Editing a nanobody against a HicB family antitoxin

The target is a type II toxin-antitoxin system HicB family antitoxin from Thioalkalivibrio.

Target sequence: MRYMSYGVRLSRDEAGRYLVTCRDVPEALTDGESQEEALREMGDALRVALAGYVTEGRPIPTPSLTRDGETIVEVDVD

Starting nanobody, numbered sequentially along the chain: DVQLVESGGGVVQPGGSLRLSCVASGYTFGFYAMGWYRQAPGKEREKVAHIFLHGRARYADSAKGRFTISRDESKNTVYLQMNSLRPEDTAAYYCRADSAPYGEDYWGQGTLVTVSS

Folding the sequences together gives this model.
Amino acid sequence: MRYMSYGVRLSRDEAGRYLVTCRDVPEALTDGESQEEALREMGDALRVALAGYVTEGRPIPTPSLTRDGETIVEVDVD
Amino acid sequence: DVQLVESGGGVVQPGGSLRLSCVASGYTFGFYAMGWYRQAPGKEREKVAHIFLHGRARYADSAKGRFTISRDESKNTVYLQMNSLRPEDTAAYYCRADSAPYGEDYWGQGTLVTVSS
């Protein structure tokens, strides 16, 4: 099993939901009603997005150094 | 270039159902956040539903419990199943695609839905 770790950013929307984005993998976007839910959903969003890169023969984006305010999400890339 | 083509609109009686389709072309894996918007005559365009890349969906209050958004990646298509239609659902319905979080928005030409006796 091979894992990659991406820094993600959580922000509150107007409805009080948590929007989650990843600057290294812009295609991975989701939200959740709580931080825990949003991060869990982001793990799935990243997995789907990275599978798209593989399917198209594009290199999987290399994780950037995590910035202040980002949370780490690990993704199984195998 | 991303191109979006809507279909499935028409005239239906109150309480009826319609399924709208949005076929996307011009990108290599057919996923960004995808959504449906509508604009009734004399009103501003409003979001109806959207679906994220991994399948999570969100709905406007007016659509909850009646409309279902879904996607079929093998056909590069997003659907809006509309049940229990009401006269106030009468509008032009537009498909939208965007890339997260900094991508360009792409819009279809629209498909007309009329709910009338």

Every structure and outcome here is a computer prediction, with no experiment to confirm it.

Step 1 makes F29R and P101L in the starting binder, our first reference. F29 in CDR1 rests on target G52 and E56, and P101 in CDR3 on target P26. If only gains in binding count, does this pair qualify?

Result: No, predicted binding is about flat, and the reference stays. R29 forms a salt bridge with target E56 but lies against the like-charged target R58, so the effects may cancel. L101 finds no lasting contact.

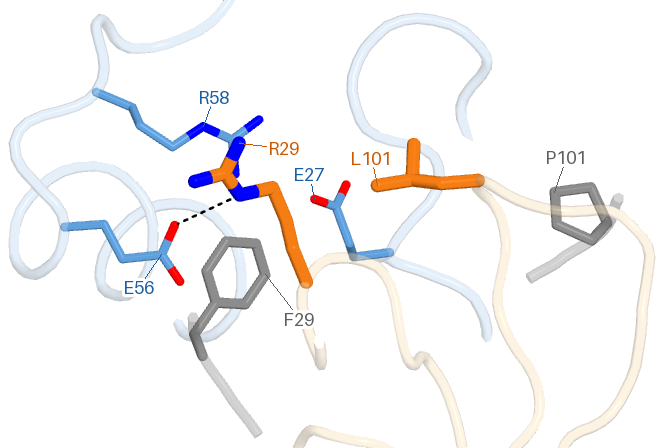
F29R and P101L near target E27, E56 and R58, with the old binder laid onto the new pose, old side chains gray, new ones orange and target residues blue. Throughout, dashed lines are the polar contacts of just the one model drawn; only those that persist from model to model count as bonds in the text.

Step 2 makes G30R and R58N. G30 in CDR1 has no steady contact. Binder R58 in CDR2 pairs with target D31 and E33 but sits near target R17. Would these edits compromise the binder's hold?

Result: Unlikely; the modelled hold tightens greatly, and this becomes the reference. R30 forms a salt bridge with target E56, though near target R58, while N58 hydrogen bonds to target D31. Binder F29 loses its packing. The added charge pair and relief from repulsion by target R17 could both contribute.

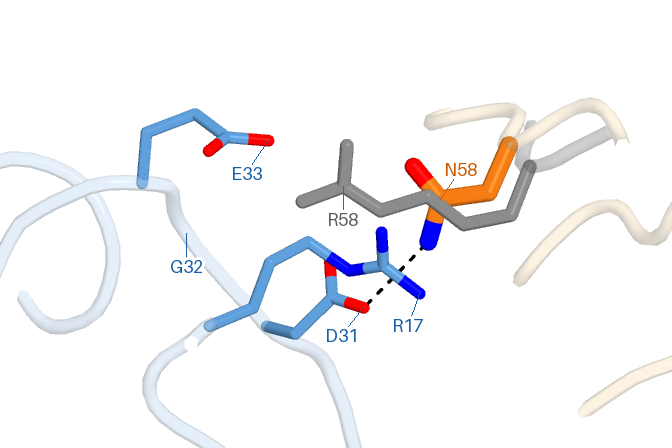
R58N beside target R17, D31 and E33.

Step 3 makes Y27H and Y32V in CDR1, and L53F and R56H in CDR2. Y27 has no steady contact, Y32 touches target E27 and L29, and L53 touches target V48 and A49. R56 forms salt bridges with target D31, E37 and E41. Which way does binding move?

Result: Sharply downward in the prediction. The pose shifts, F53 only grazes the target, and H56 still reaches target D31 and E41 but without salt bridges. V32 retains its partners and H27 has none. The CDR2 losses are plausible causes, though neither is isolated here.

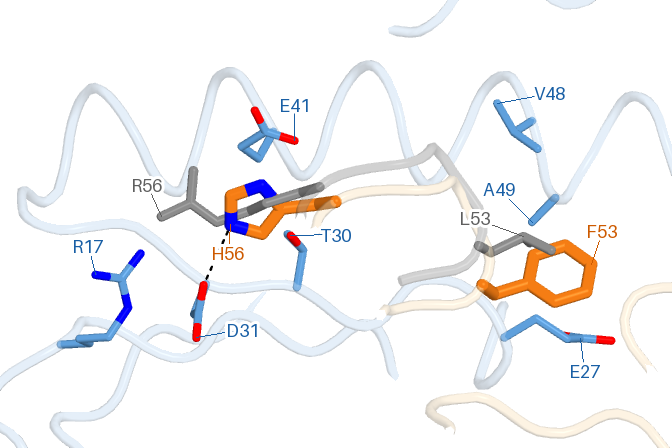
R56H and L53F near target D31, E41, V48 and A49.

Step 4 makes H54R and A100V. H54 in CDR2 hydrogen bonds to target E41 and packs against T30, D44, A45 and V48. A100 in CDR3 touches target P26 and E27. Is binding tighter, looser or the same?

Result: Much looser, by prediction, with no reliable pose to inspect. Both replacements are larger, so either may crowd a close-fitting site.

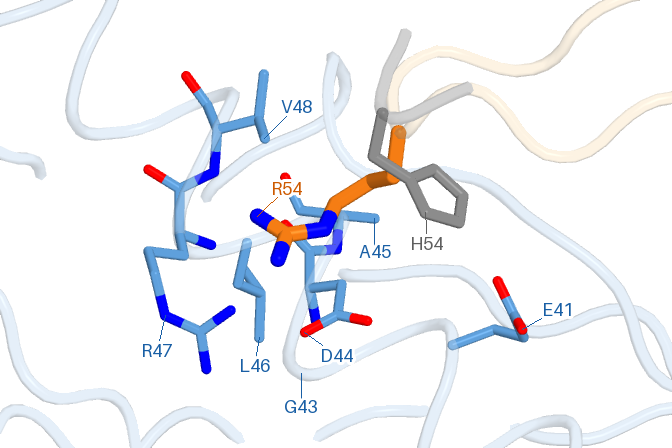
H54R laid onto the earlier pose, near target E41, D44, A45 and V48.

Step 5 makes Y32F, F52Q, H54Y and A100R. F52 in CDR2 lies across target L29, T30 and D31. Y32 touches target E27 and L29, H54 the helix around target D44, and A100 target P26 and E27. Could this weaken the interaction?

Result: Yes, a large weakening is predicted, and the binder has no dependable placement. Losing the ring at 52 or adding bulk at 54 and 100 could each be responsible.

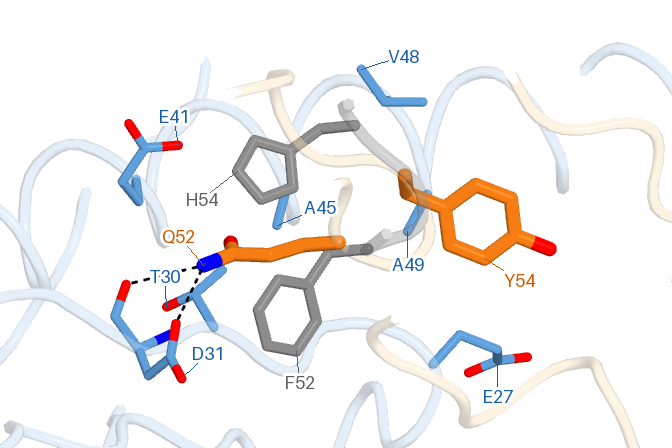
H54Y and F52Q near target T30, D31, E41 and A45.

Step 6 makes F52D and R56H, replacing the ring on target L29, T30 and D31 and the arginine paired with target D31, E37 and E41. Does this pair earn a place by improving binding?

Result: It does not; computed binding falls steeply and the pose is uncertain. Adding a negative charge while removing a positive one probably suits this acidic patch poorly.

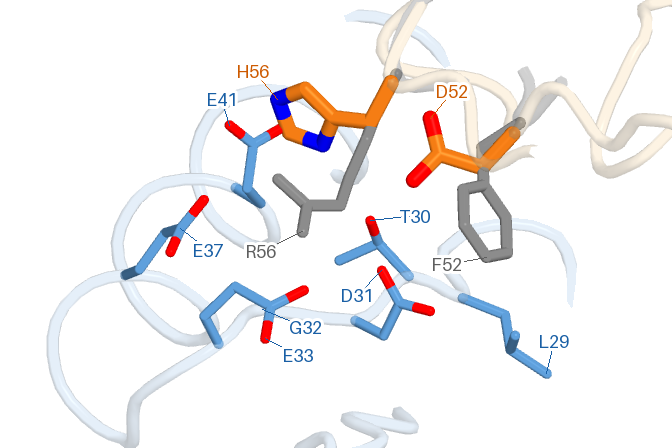
R56H and F52D laid onto the earlier pose, near target L29, D31, E37 and E41.

Step 7 makes H54N alone. The histidine bonds to target E41 and touches T30, D44, A45 and V48. Is the hold likely to suffer?

Result: Probably not; the predicted hold is about the same, and the edit is not kept. N54 hydrogen bonds to target E41 and D44 and packs against D44 and A45. A compact polar group seems able to stand in for the ring.

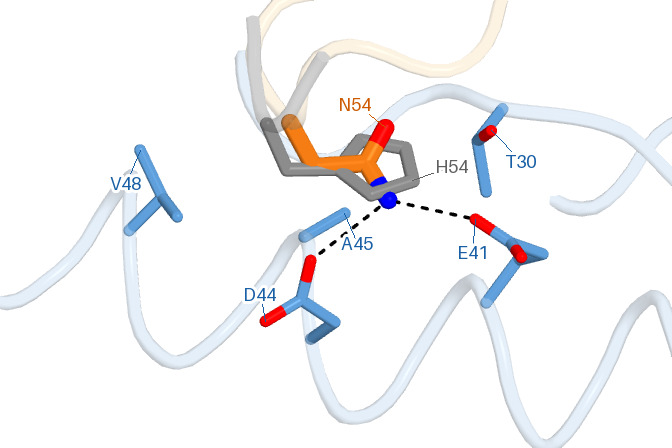
H54N beside target E41, D44 and A45.

Step 8 makes L53F alone, where leucine rests on V48 and A49 of a target helix. In which direction does binding go?

Result: Far downward in the model, with no trustworthy pose. Phenylalanine is also hydrophobic, so its size or flat shape is the likely problem. This edit may have been enough to explain step 3.

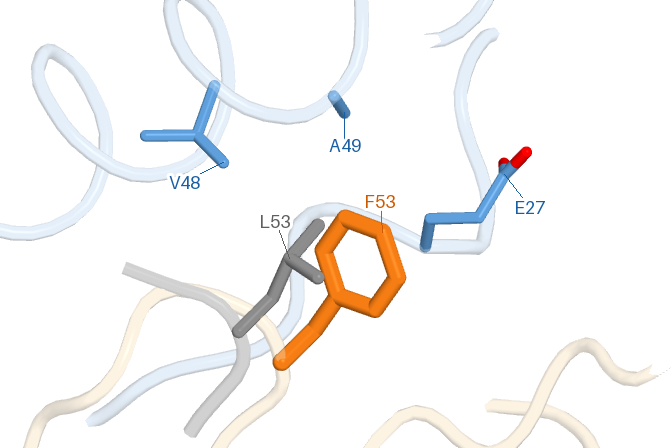
L53F near target E27, V48 and A49.

Step 9 makes R30K, F52I, R56K and A100P. R30 pairs with target E56, and R56 with target D31, E37 and E41. F52 covers target L29 to D31, and A100 touches target P26 and E27. What is the verdict: tighter, looser or unchanged?

Result: Predicted binding is far looser, and the pose is unresolved. The lysines preserve charge, so charge alone appears insufficient. Side-chain shape or proline's restricted backbone could be at fault.

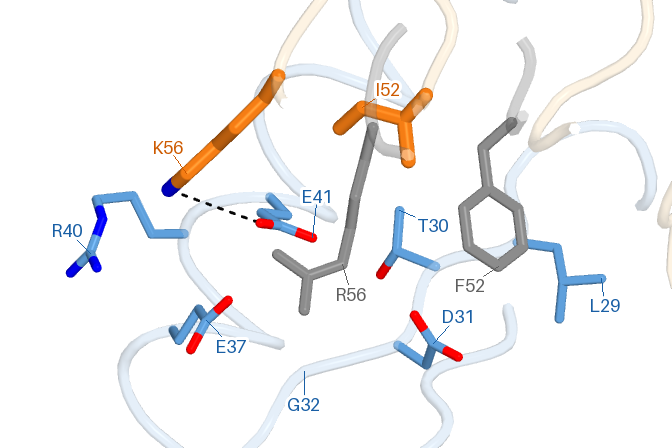
R56K and F52I near target L29, D31, E37 and E41.

Step 10 makes L53I, H54N, S99R and P101L. L53 touches target V48 and A49, and H54 bonds to target E41. In this reference, S99 and P101 in CDR3 have no steady contacts. Might the interaction weaken?

Result: Unlikely; it is predicted to strengthen, and all four edits enter the reference. In a shifted pose, I53 adds target A45 to its contacts and N54 hydrogen bonds to target T30 and E41. R99 forms a salt bridge with target E27, despite the nearby target R58, and L101 packs against target T21, P26 and L29. Binder R30 trades its salt bridge for packing on target V48 and A51. The broader CDR3 contact may help, but no single edit can take the credit.

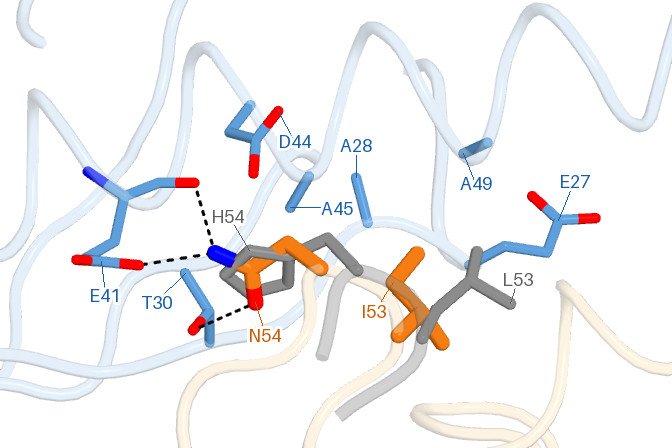
H54N and L53I near target T30, E41, A45 and A49.

Step 11 makes F52Y and N54L. F52 covers target L29 to D31, while N54 hydrogen bonds to target T30 and E41. With room only for improvements, does this variant make the cut?

Result: No, expected binding drops heavily, and no convincing pose emerges. Leucine cannot make asparagine's side-chain hydrogen bonds, and tyrosine's hydroxyl may not fit. Either could account for the drop.

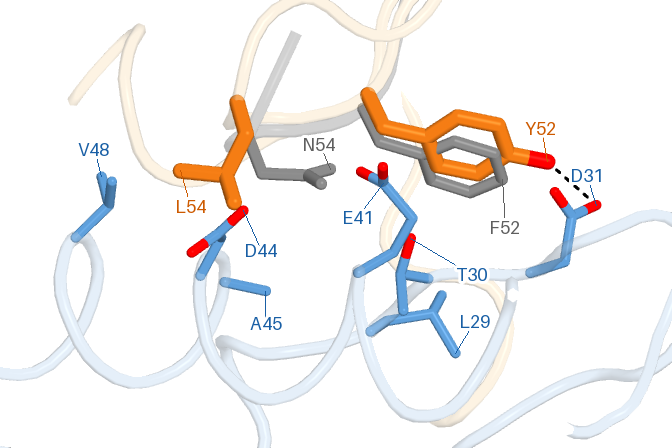
N54L and F52Y near target L29, T30, E41 and D44.

Step 12 makes F31W and I53S. F31 in CDR1 nestles among target E27, A49, G52, Y53 and E56, and I53 lies on target A45, V48 and A49. Would this put the hold at risk?

Result: Yes, the computed hold is much weaker, with no reliable pose. Tryptophan may overfill one site, while serine probably leaves the other's nonpolar surface uncovered.

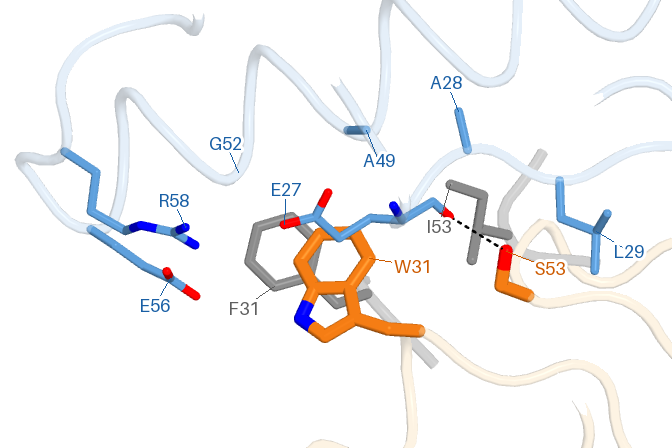
F31W and I53S near target E27, A49, G52 and E56.

Step 13 makes A33I, at a position beside the binder's Y32 that has no steady target contact. Where does binding move?

Result: Essentially nowhere in the prediction, so alanine stays. I33 just brushes target L29, apparently too lightly to matter.

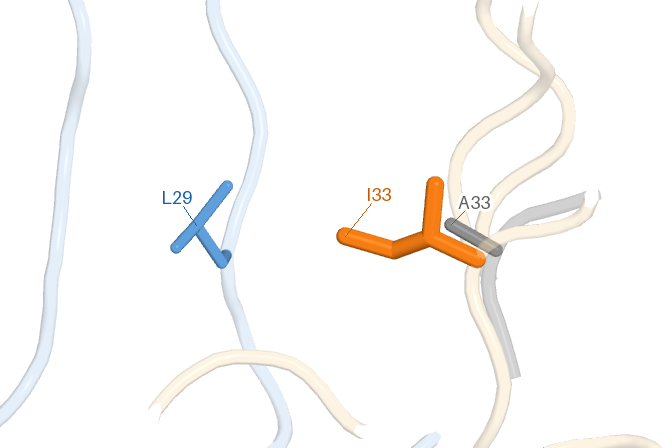
A33I near target L29.

Step 14 makes Y102L in CDR3. The tyrosine packs against target P26 and E27 and hydrogen bonds to E27. Is the outcome tighter, looser or the same?

Result: Tighter, as modelled, and this becomes the reference. L102 keeps the packing without the hydrogen bond. Binder R99 now also packs on target E27, and L101 gains a backbone-to-backbone hydrogen bond with target P26. The smaller side chain may let the loop settle closer.

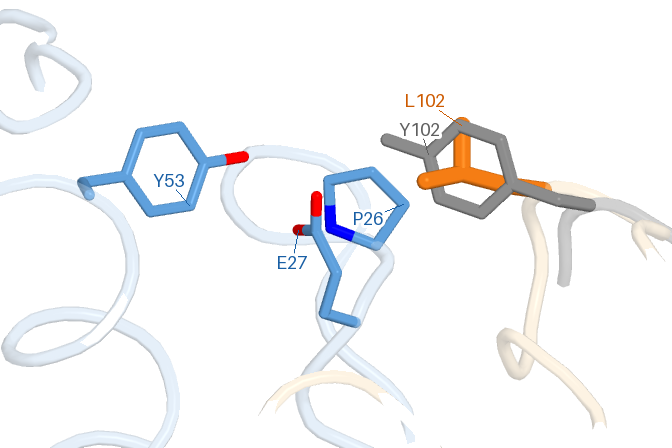
Y102L near target P26, E27 and Y53.

Step 15 makes Y27D in CDR1, where the tyrosine has no steady contact with the target. Could binding weaken?

Result: Yes, predicted binding weakens greatly and the pose becomes uncertain. Direct contacts do not explain this. The tyrosine may support the loop's shape, or aspartate may be repelled by the acidic target.

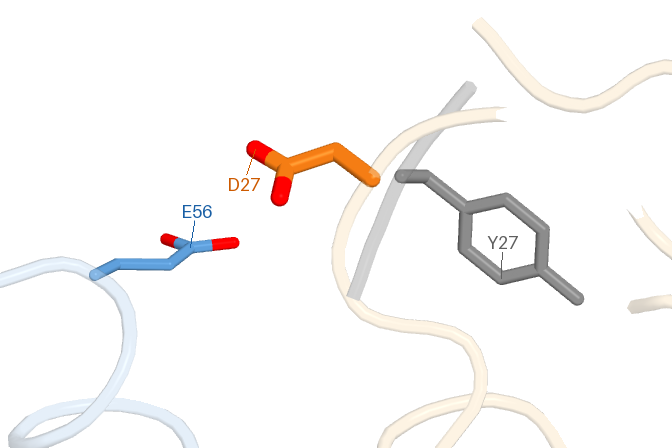
Y27D laid onto the earlier pose, with target E56.

Step 16 makes F52L alone, replacing the ring that spans target L29, T30 and D31. Does it qualify as a gain?

Result: It does not; modelled binding goes far down. L52 touches only target T30. Hydrophobicity alone seems inadequate here, and the broad ring is probably needed to cover this stretch.

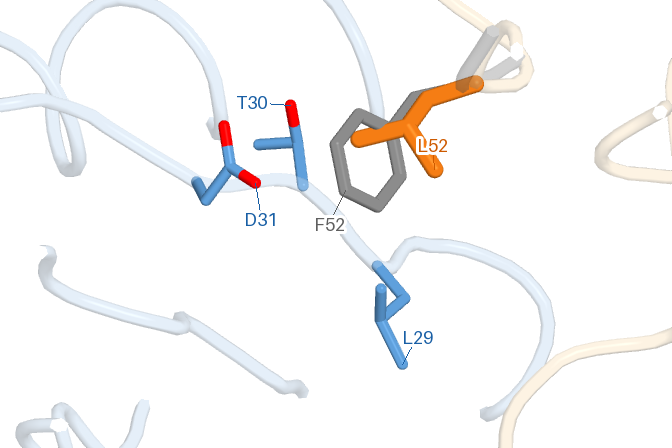
F52L beside target L29, T30 and D31.

Step 17 makes T28K and F52R. T28 in CDR1 hydrogen bonds to and packs against target E56, and F52 lies on target L29 to D31. Would the grip be compromised?

Result: Yes, severely in the prediction, which offers no dependable pose. Positive charges might seem suited to these acidic neighbours, but they apparently cannot replace the original fit. Given step 16, losing the ring could suffice.

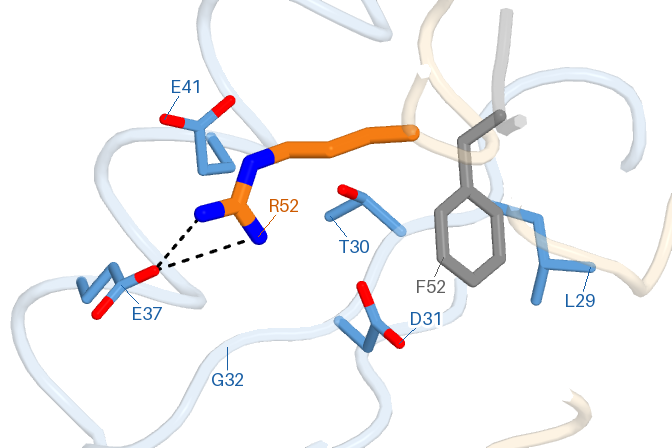
F52R near target L29, D31, E37 and E41.

Step 18 makes F52T and L101P. F52 spans target L29 to D31, while L101 packs against target T21, P26 and L29 and bonds to the P26 backbone. Which way does binding shift?

Result: Steeply downward, as computed. T52 reaches only target T30, and P101 only target P26, without the backbone bond, for which proline has no amide hydrogen. Binder A100 and L102 also lose packing. Both edits shrink the interface and may share the blame.

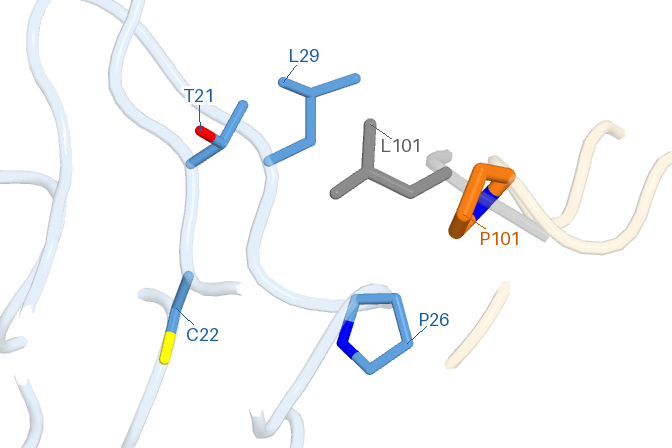
L101P near target T21, P26 and L29.

The best design overall is the reference from step 14, carrying G30R, L53I, H54N, R58N, S99R, P101L and Y102L. It has a confidently modelled interface and is predicted to bind far better than the start.

Final sequence: DVQLVESGGGVVQPGGSLRLSCVASGYTFRFYAMGWYRQAPGKEREKVAHIFINGRANYADSAKGRFTISRDESKNTVYLQMNSLRPEDTAAYYCRADRALLGEDYWGQGTLVTVSS

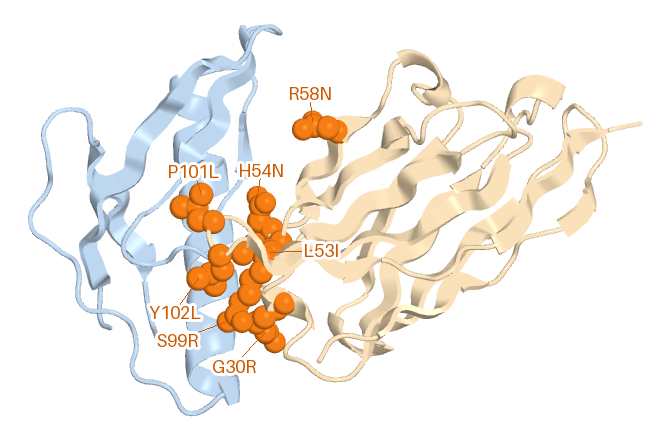
The final complex, with the target pale blue, the binder pale orange and side chains that differ from the start as orange spheres.

So what does this target want? In CDR2, the predictions favor phenylalanine at binder position 52, across target L29 to D31. Every variant without it fares much worse, though only leucine is tested alone. They favor leucine or isoleucine at 53 against the target helix, and a compact hydrogen-bonding residue, asparagine or histidine, at 54 by target E41. R56 meets the acidic cluster of target D31, E33 and E37, while neutral N58 bonds to D31 without placing a positive charge by target R17.

In CDR1, the favored design has T28 bonding to target E56, with R30 and F31 packed along the helix around target G52. In CDR3, it pairs R99 with target E27 and lays A100, L101 and L102 over the loop from target P26 to L29, with leucine preferred to tyrosine at 102.

The predictions most clearly argue against leucine at binder position 52, phenylalanine at 53 and aspartate at 27. Bulkier residues at 31, 54 or 100, serine at 53 and replacements for R56 also look risky, although those appear only alongside other edits.